# Tuning a nanobody against a phosphopantetheine-binding protein

The target, a phosphopantetheine-binding protein from Burkholderiales, or possibly one domain of it: MNTNAFDPKGLSSEEISLEIQDWLVRHIGDLLSLPVDKVPVDAPFDRYGLDSAAAVGMIGDLGDWLGKTLEPTLPYDYPTAQQLADHLAAVIADAPVHSESPALSTT

The starting nanobody: QVQLVESGGGLVQPGGSLRLSCAASGFKIRLYDLAWFRQAPGKEREGVSWLYTLSDKTTYVDSVKDRFTISRHNANNTVYLQMNMLKPEDTAIYYCAAGRRKPFAREPEDYKYWGQGTQVTVSS

A model of the two together, with the target as the first chain:
Amino acid sequence: MNTNAFDPKGLSSEEISLEIQDWLVRHIGDLLSLPVDKVPVDAPFDRYGLDSAAAVGMIGDLGDWLGKTLEPTLPYDYPTAQQLADHLAAVIADAPVHSESPALSTT
Amino acid sequence: QVQLVESGGGLVQPGGSLRLSCAASGFKIRLYDLAWFRQAPGKEREGVSWLYTLSDKTTYVDSVKDRFTISRHNANNTVYLQMNMLKPEDTAIYYCAAGRRKPFAREPEDYKYWGQGTQVTVSS
Repeated sequence: MNTNAFDPKGLSSEEISLEIQDWLVRHIGDLLSLPVDKVPVDAPFDRYGLDSAAAVGMIGDLGDWLGKTLEPTLPYDYPTAQQLADHLAAVIADAPVHSESPALSTT
Repeated sequence: QVQLVESGGGLVQPGGSLRLSCAASGFKIRLYDLAWFRQAPGKEREGVSWLYTLSDKTTYVDSVKDRFTISRHNANNTVYLQMNMLKPEDTAIYYCAAGRRKPFAREPEDYKYWGQGTQVTVSS
């Protein structure tokens, strides 16, 4: 089990999105036996064969990697890898620091 | 703060070689699609070489195929273009560019970050 937790430290919102998109493309490629350059980041998931059960599993695995509990409905609201990655990056970039102490902010 | 800086251009005789470098700062090149474009006097900017960094696949415009090689060094945050067997028609300003990953990124509009360019002149 490689859960190398995602660390957004030092990344811009755009870079966070690209990291998440990279993860999604690799995950979908493994699931569908596609090379990464054949996974369309800007097409809806259902257009290229990602079914509902696989999408739910993907969201669970993505949440594990991000260290967050994610809504399993996200792929319906953000139905492309790019849209989903952009949404999650905006959430992560806007999230408060998990440490309660504000003495150190390393955003 | 994001910056791409090309270097390594110059004057070279036909048949000669140059290696262009493009040092990036303010972002990590490993996350972006990378390309070299060129613009000859009186012509529109055209794509020369593309590196799709997720797949590590490269492609080239036909006129430079087997003569030019795009590469990168992620730790130095630098993109390269090795140019061999240079011809007078390769004379142009060469620009490195980086853009968000997308299938079939090829056109200047697909690229967000650009350098100022470096002149390559191949004397006849």

The site is largely helical and acidic. The target's Glu14, Glu15, Glu19, Asp22, Asp37 and Asp86 surround hydrophobic Leu18, Val25 and Val36, and all three nanobody binding loops (CDR1 to CDR3) reach this surface. Numbering is sequential along each chain and follows no antibody scheme.

All structures and binding changes here are computed predictions, not experimental observations. Each mutant changes one nanobody residue and is compared with the baseline, the best design up to that point.

## CDR1 and CDR3 along the acidic helix

The first mutant changes tyrosine 32 to arginine in CDR1. The tyrosine hydrogen-bonds to target Glu14 and rests against Glu14, Glu15 and Leu18. The mutation is predicted to impair binding severely, and the complex can no longer be modelled reliably. Positive charge might seem ideal beside glutamates, but it probably cannot replace a broad ring covering the leucine.

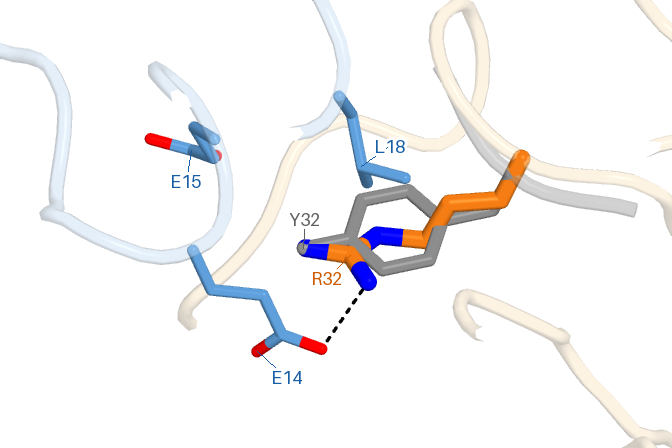
Tyrosine 32 to arginine near target Glu14, Glu15 and Leu18, with the old side chain gray, the new one orange and target residues blue. These views use one predicted model apiece and draw its polar contacts as dashes; a bond that most other predictions lack is treated as absent in the text.

Target Glu14 also accepts a hydrogen bond from CDR3, where the next mutation is tyrosine 113 to glutamate. This mutant ranks worse. The glutamate makes no lasting contact, and nanobody Arg100 loses its hydrogen bond to target Ser17. Replacing a donor with a negative charge likely brings repulsion from Glu14.

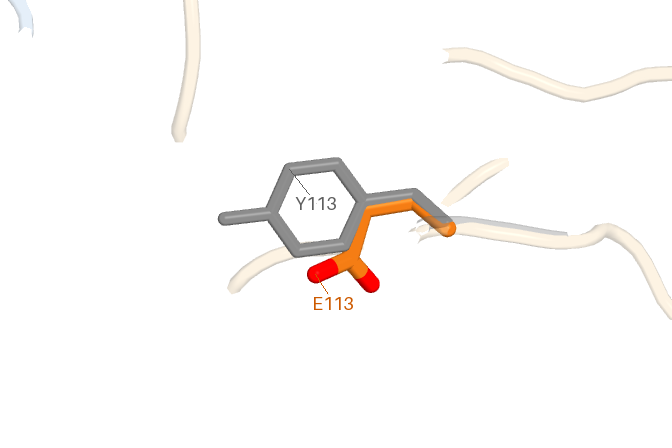
Tyrosine 113 to glutamate, with the old binder laid onto the new pose and no target residue near enough to draw.

Also in CDR3, arginine 101 to histidine replaces a residue that has a salt bridge to target Asp22 and a backbone hydrogen bond to Gln21. The calculation favors the change, and it becomes the baseline. Histidine keeps the backbone bond and gives up the salt bridge. Neighboring Arg100 trades its packing against target Glu14 for contacts with Leu18 and Gln82 and a hydrogen bond to Gln21, while nanobody Ser55 eases away from target Asp37. The shorter side chain may let Arg100 settle more fully.

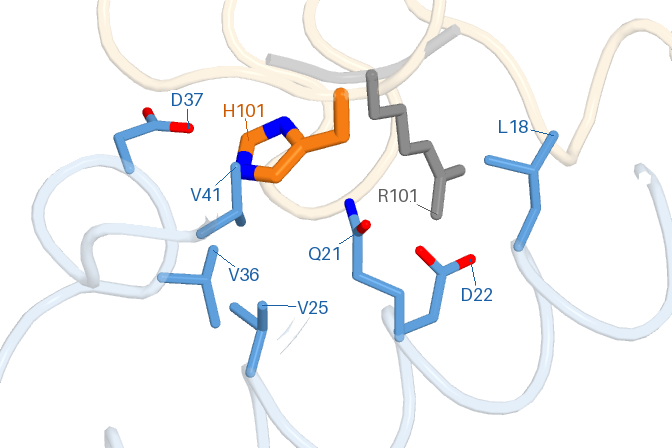
Arginine 101 to histidine, with target residues including Gln21, Asp22 and Val25.

Back in CDR1, leucine 31 to isoleucine alters a side chain nestled against target Glu15, Leu18 and Glu19. Affinity is expected to fall sharply, and no dependable binding arrangement emerges. Although the two residues are isomers, isoleucine branches closer to the backbone, which may not suit this spot.

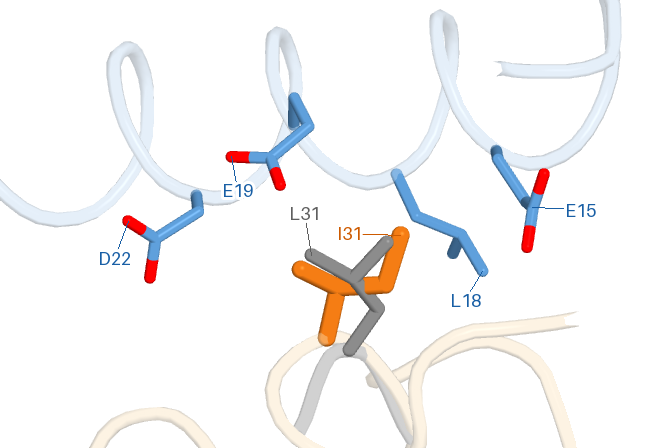
Leucine 31 to isoleucine beside target Glu15, Leu18, Glu19 and Asp22.

Nearby, lysine 28 to asparagine shortens a residue that lies against target Leu11 and makes a backbone hydrogen bond to Glu15. This is expected to hurt. Asparagine keeps that bond and adds another to Glu15, but loses the Leu11 contact. The extra bond apparently does not repay the loss of lysine's reach and charge.

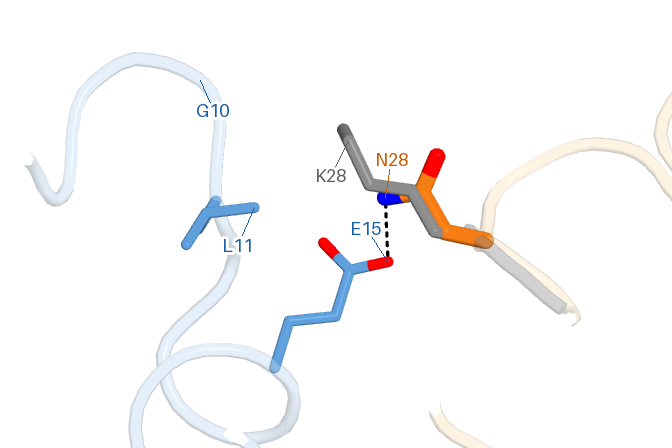
Lysine 28 to asparagine near target Gly10, Leu11 and Glu15.

## CDR2 and the middle of CDR3

The mutation tyrosine 52 to valine affects a CDR2 residue with no consistent target contact. It is disfavored by the calculation. Valine only grazes target Asp37, while in CDR3 Pro103 loses contact with Asp37 and Phe104 with target Lys38. The tyrosine may support that loop from within the nanobody.

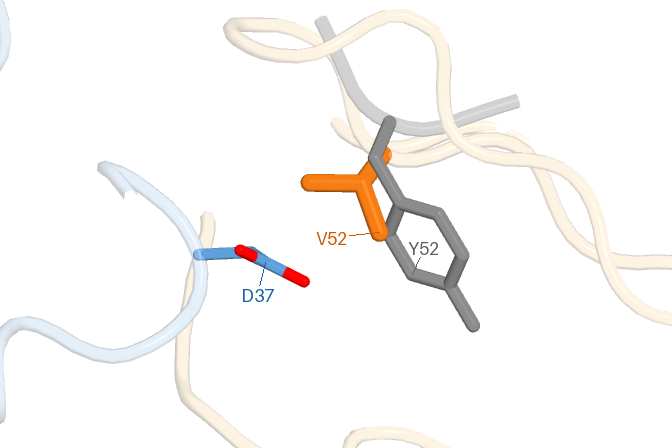
Tyrosine 52 to valine near target Asp37.

Next comes histidine 101 to phenylalanine, at the residue whose backbone bonds to target Gln21. The mutant ranks far worse. Its backbone bond moves to target Gln82, and nanobody Arg100 also loses its hydrogen bond to Gln21. Pro103 and Phe104 leave target Asp37 and Lys38, although Ser55 regains Asp37. A larger ring without polar atoms seems to displace CDR3.

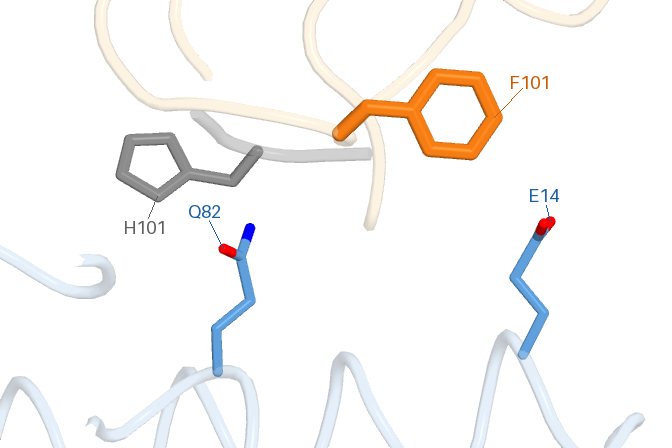
Histidine 101 to phenylalanine, with the old binder laid onto the new pose and target Glu14 and Gln82 drawn.

In CDR2, serine 55 to lysine lengthens a residue that just brushes target Val36 and Asp37. A large loss of affinity is predicted, with no trustworthy model of the complex. Despite the nearby negative charge, there may be too little room for a long side chain.

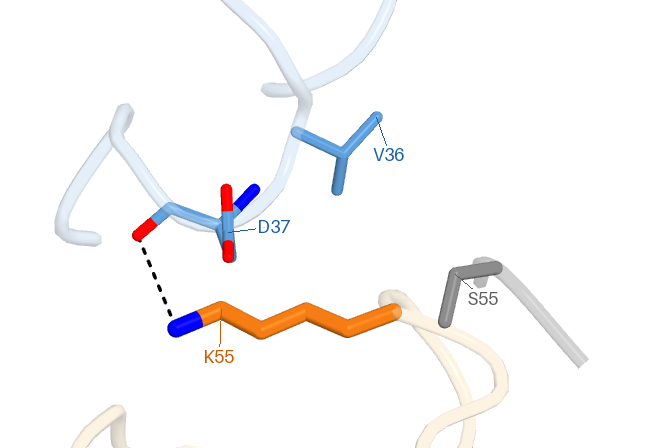
Serine 55 to lysine beside target Val36 and Asp37.

## The edges of the site and CDR1

In CDR3, phenylalanine 104 to glycine removes a ring that leans on target Lys38. The mutation is predicted to improve binding and is carried forward. Glycine has no persistent target contact, and nothing is gained elsewhere, so the contacts do not explain the result. Added backbone freedom is one possibility.

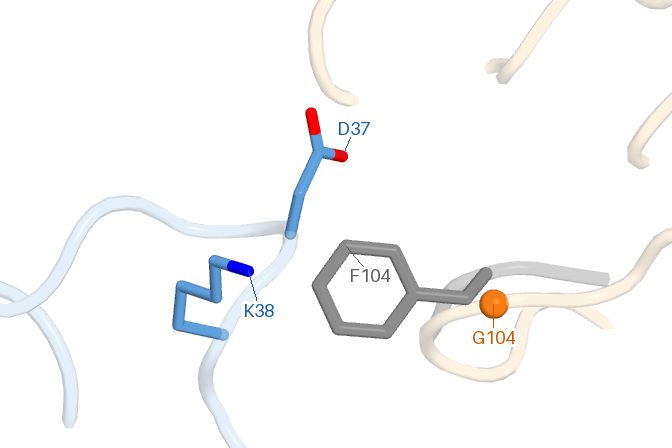
Phenylalanine 104 to glycine near target Asp37 and Lys38.

In CDR1, phenylalanine 27 to threonine replaces a ring that hardly reaches target Glu15. This is expected to enhance affinity, and it joins the baseline. Threonine hydrogen-bonds to Glu15, while nanobody Lys28 and Tyr32 stop packing against target Leu11 and Glu14, respectively. A small hydroxyl-bearing side chain probably suits the carboxylate better than a nonpolar ring.

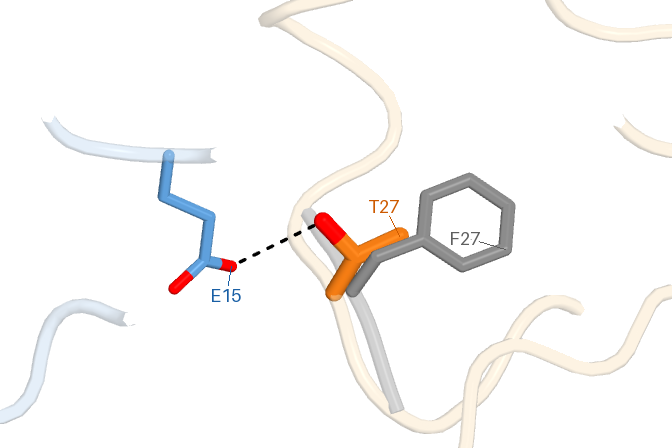
Phenylalanine 27 to threonine beside target Glu15.

The following mutant changes leucine 31 to proline, where the leucine still meets target Glu15, Leu18 and Glu19. The calculation disfavors it. Proline retains only Leu18, though nanobody Arg30 gains a salt bridge to target Asp22. Together with the isoleucine result, this suggests that leucine's particular shape matters.

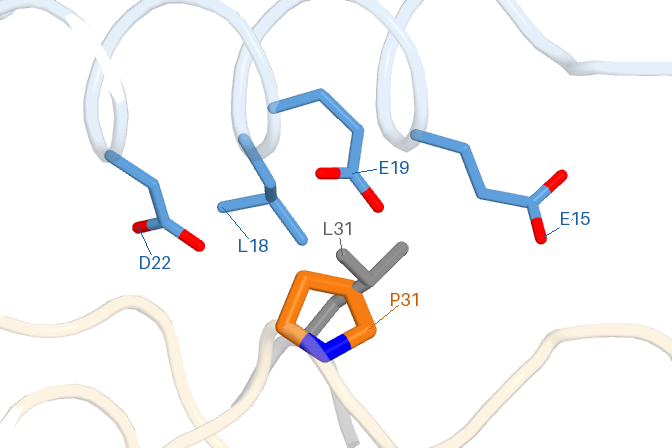
Leucine 31 to proline among target Glu15, Leu18, Glu19 and Asp22.

In CDR3, lysine 102 to valine changes a residue in only glancing contact with target Val41. Predicted binding suffers greatly. Valine skims target Val41 and Asp42, and nanobody Pro103 loses its hold on Val41. A branched residue may distort the loop, and losing a positive charge near an acidic surface could add to the cost.

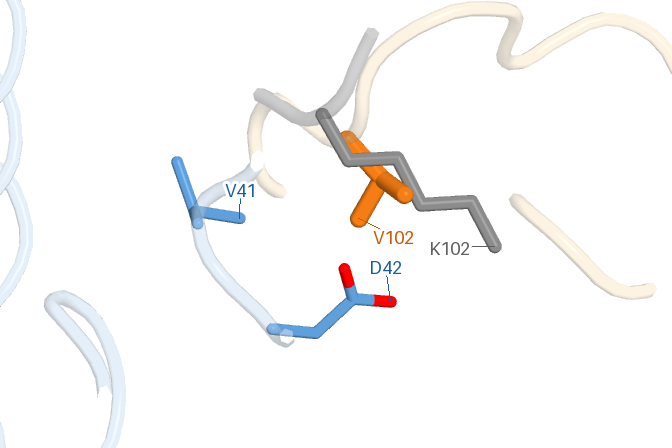
Lysine 102 to valine near target Val41 and Asp42.

## The hydrophobic patches facing CDR2 and CDR1

The mutation serine 55 to leucine puts a hydrophobic group where serine now lightly touches target Val36. It ranks much worse. Leucine does press against target Val36 and Asp37, so more contact is no guarantee of a better design. As with lysine, bulk is the likely problem.

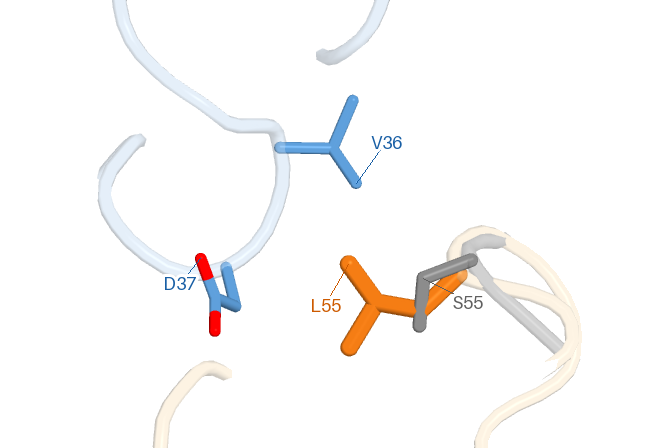
Serine 55 to leucine beside target Val36 and Asp37.

In CDR1, tyrosine 32 to asparagine replaces the ring that hydrogen-bonds to target Glu14 and covers Leu18. This is expected to hurt badly, and the nanobody's placement becomes uncertain. Asparagine can donate hydrogen bonds, but is probably too short and polar to cover the leucine.

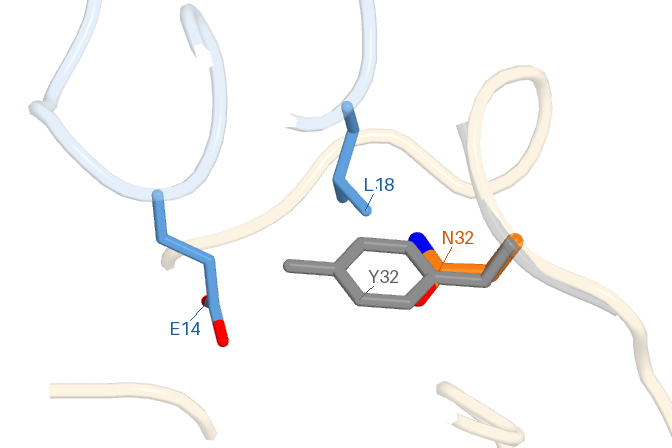
Tyrosine 32 to asparagine, with the variant laid onto the earlier design's pose and target Glu14 and Leu18 drawn.

In CDR2, leucine 54 to phenylalanine enlarges a residue that sits against target Asp22, Val25 and Val36, with a backbone hydrogen bond to Arg26. The calculation strongly disfavors it. The ring keeps the packing partners but loses the bond. Nanobody His101 also loses its bond to target Gln21 while picking up Val41, and Pro103 leaves target Asp37. The larger side chain appears to push the neighboring loop out of place.

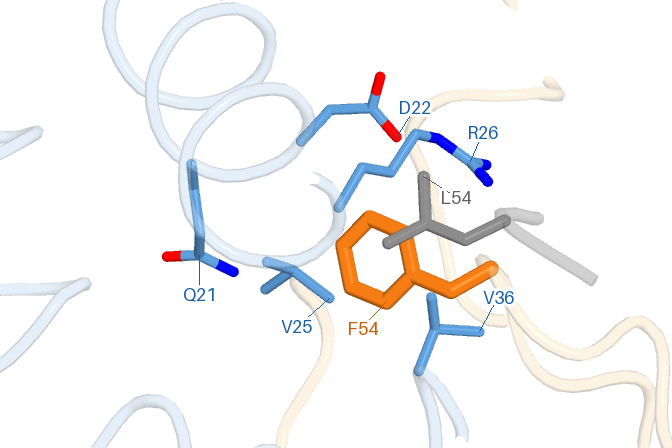
Leucine 54 to phenylalanine among target Gln21, Asp22, Val25, Arg26 and Val36.

Another mutant changes tyrosine 32 to tryptophan, again at the contact with target Glu14 and Leu18. Predicted binding is essentially unchanged, so tyrosine stays. Tryptophan lies against both residues without the hydrogen bond. Set beside arginine and asparagine, this suggests that a large aromatic face matters more than the hydroxyl.

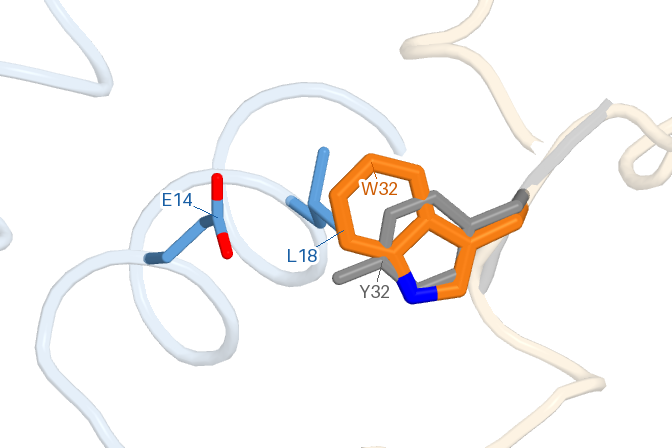
Tyrosine 32 to tryptophan against target Glu14 and Leu18.

## CDR3 at the target loop

The mutation proline 103 to leucine replaces a ring tucked against target Asp37 and Val41. It is expected to reduce affinity. Leucine contacts target Pro40 instead. Nanobody Ser55 and Lys57 move against target Asp37, but Leu54 loses its backbone bond to target Arg26. Proline's compact, rigid shape likely helps seat both loops.

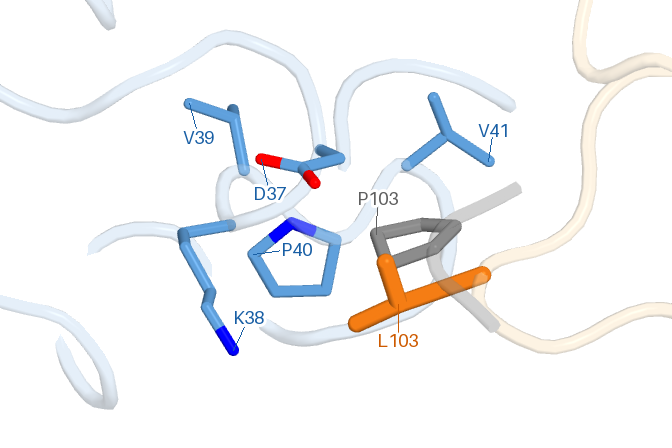
Proline 103 to leucine beside target Asp37, Lys38, Val39, Pro40 and Val41.

With proline 103 to tryptophan, the same contacts to target Asp37 and Val41 are at stake. This mutant ranks far worse than the baseline. Tryptophan lies against target Lys38 and Pro40, and again nanobody Ser55 gains Asp37 while Leu54 loses its bond to Arg26. Greater bulk seems to worsen the misfit.

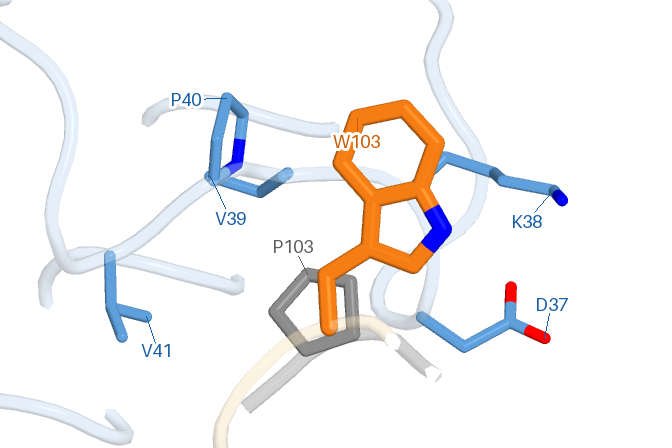
Proline 103 to tryptophan beside target Asp37, Lys38, Val39, Pro40 and Val41.

## What the target asks of a binder

The best design combines arginine 101 to histidine, phenylalanine 104 to glycine and phenylalanine 27 to threonine. It ranks far better than the start, and its interface is modelled with confidence.

Its sequence: QVQLVESGGGLVQPGGSLRLSCAASGTKIRLYDLAWFRQAPGKEREGVSWLYTLSDKTTYVDSVKDRFTISRHNANNTVYLQMNMLKPEDTAIYYCAAGRHKPGAREPEDYKYWGQGTQVTVSS

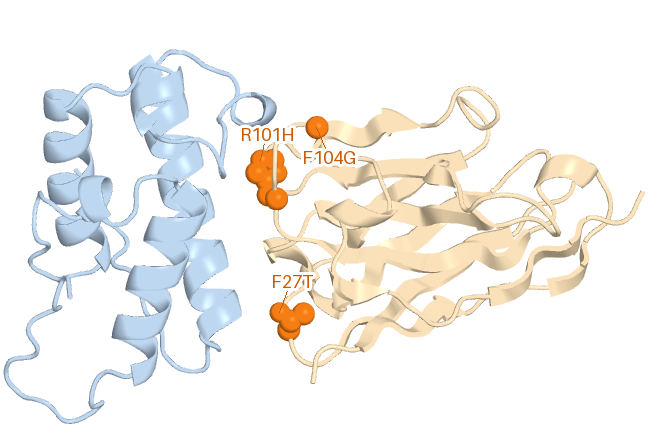
The final complex, with the target pale blue, the nanobody pale orange and side chains that differ from the start as orange spheres.

The predictions favor closely fitted hydrophobic contacts: nanobody Leu31 and a large aromatic at 32 over target Leu18, Leu54 against target Val25 and Val36, and Pro103 against target Asp37 and Val41.

Around these, they favor hydrogen-bond donors and positive charges. Nanobody Thr27 meets target Glu15, Tyr113 meets Glu14, and His101 bonds to Gln21 through its backbone. Nanobody Arg30, Arg100 and Lys112, never mutated here, form salt bridges with target Glu19, Asp86 and Glu14, respectively. The calculation also prefers keeping Lys28, Tyr52 and Lys102 despite their sparse contacts, with small residues at nanobody positions 55 and 104.

The changes it disfavors are extra bulk at 54, 55 or 103, phenylalanine at 101, negative charge at 113, and positive charge added at the expense of fit, even on this acidic target.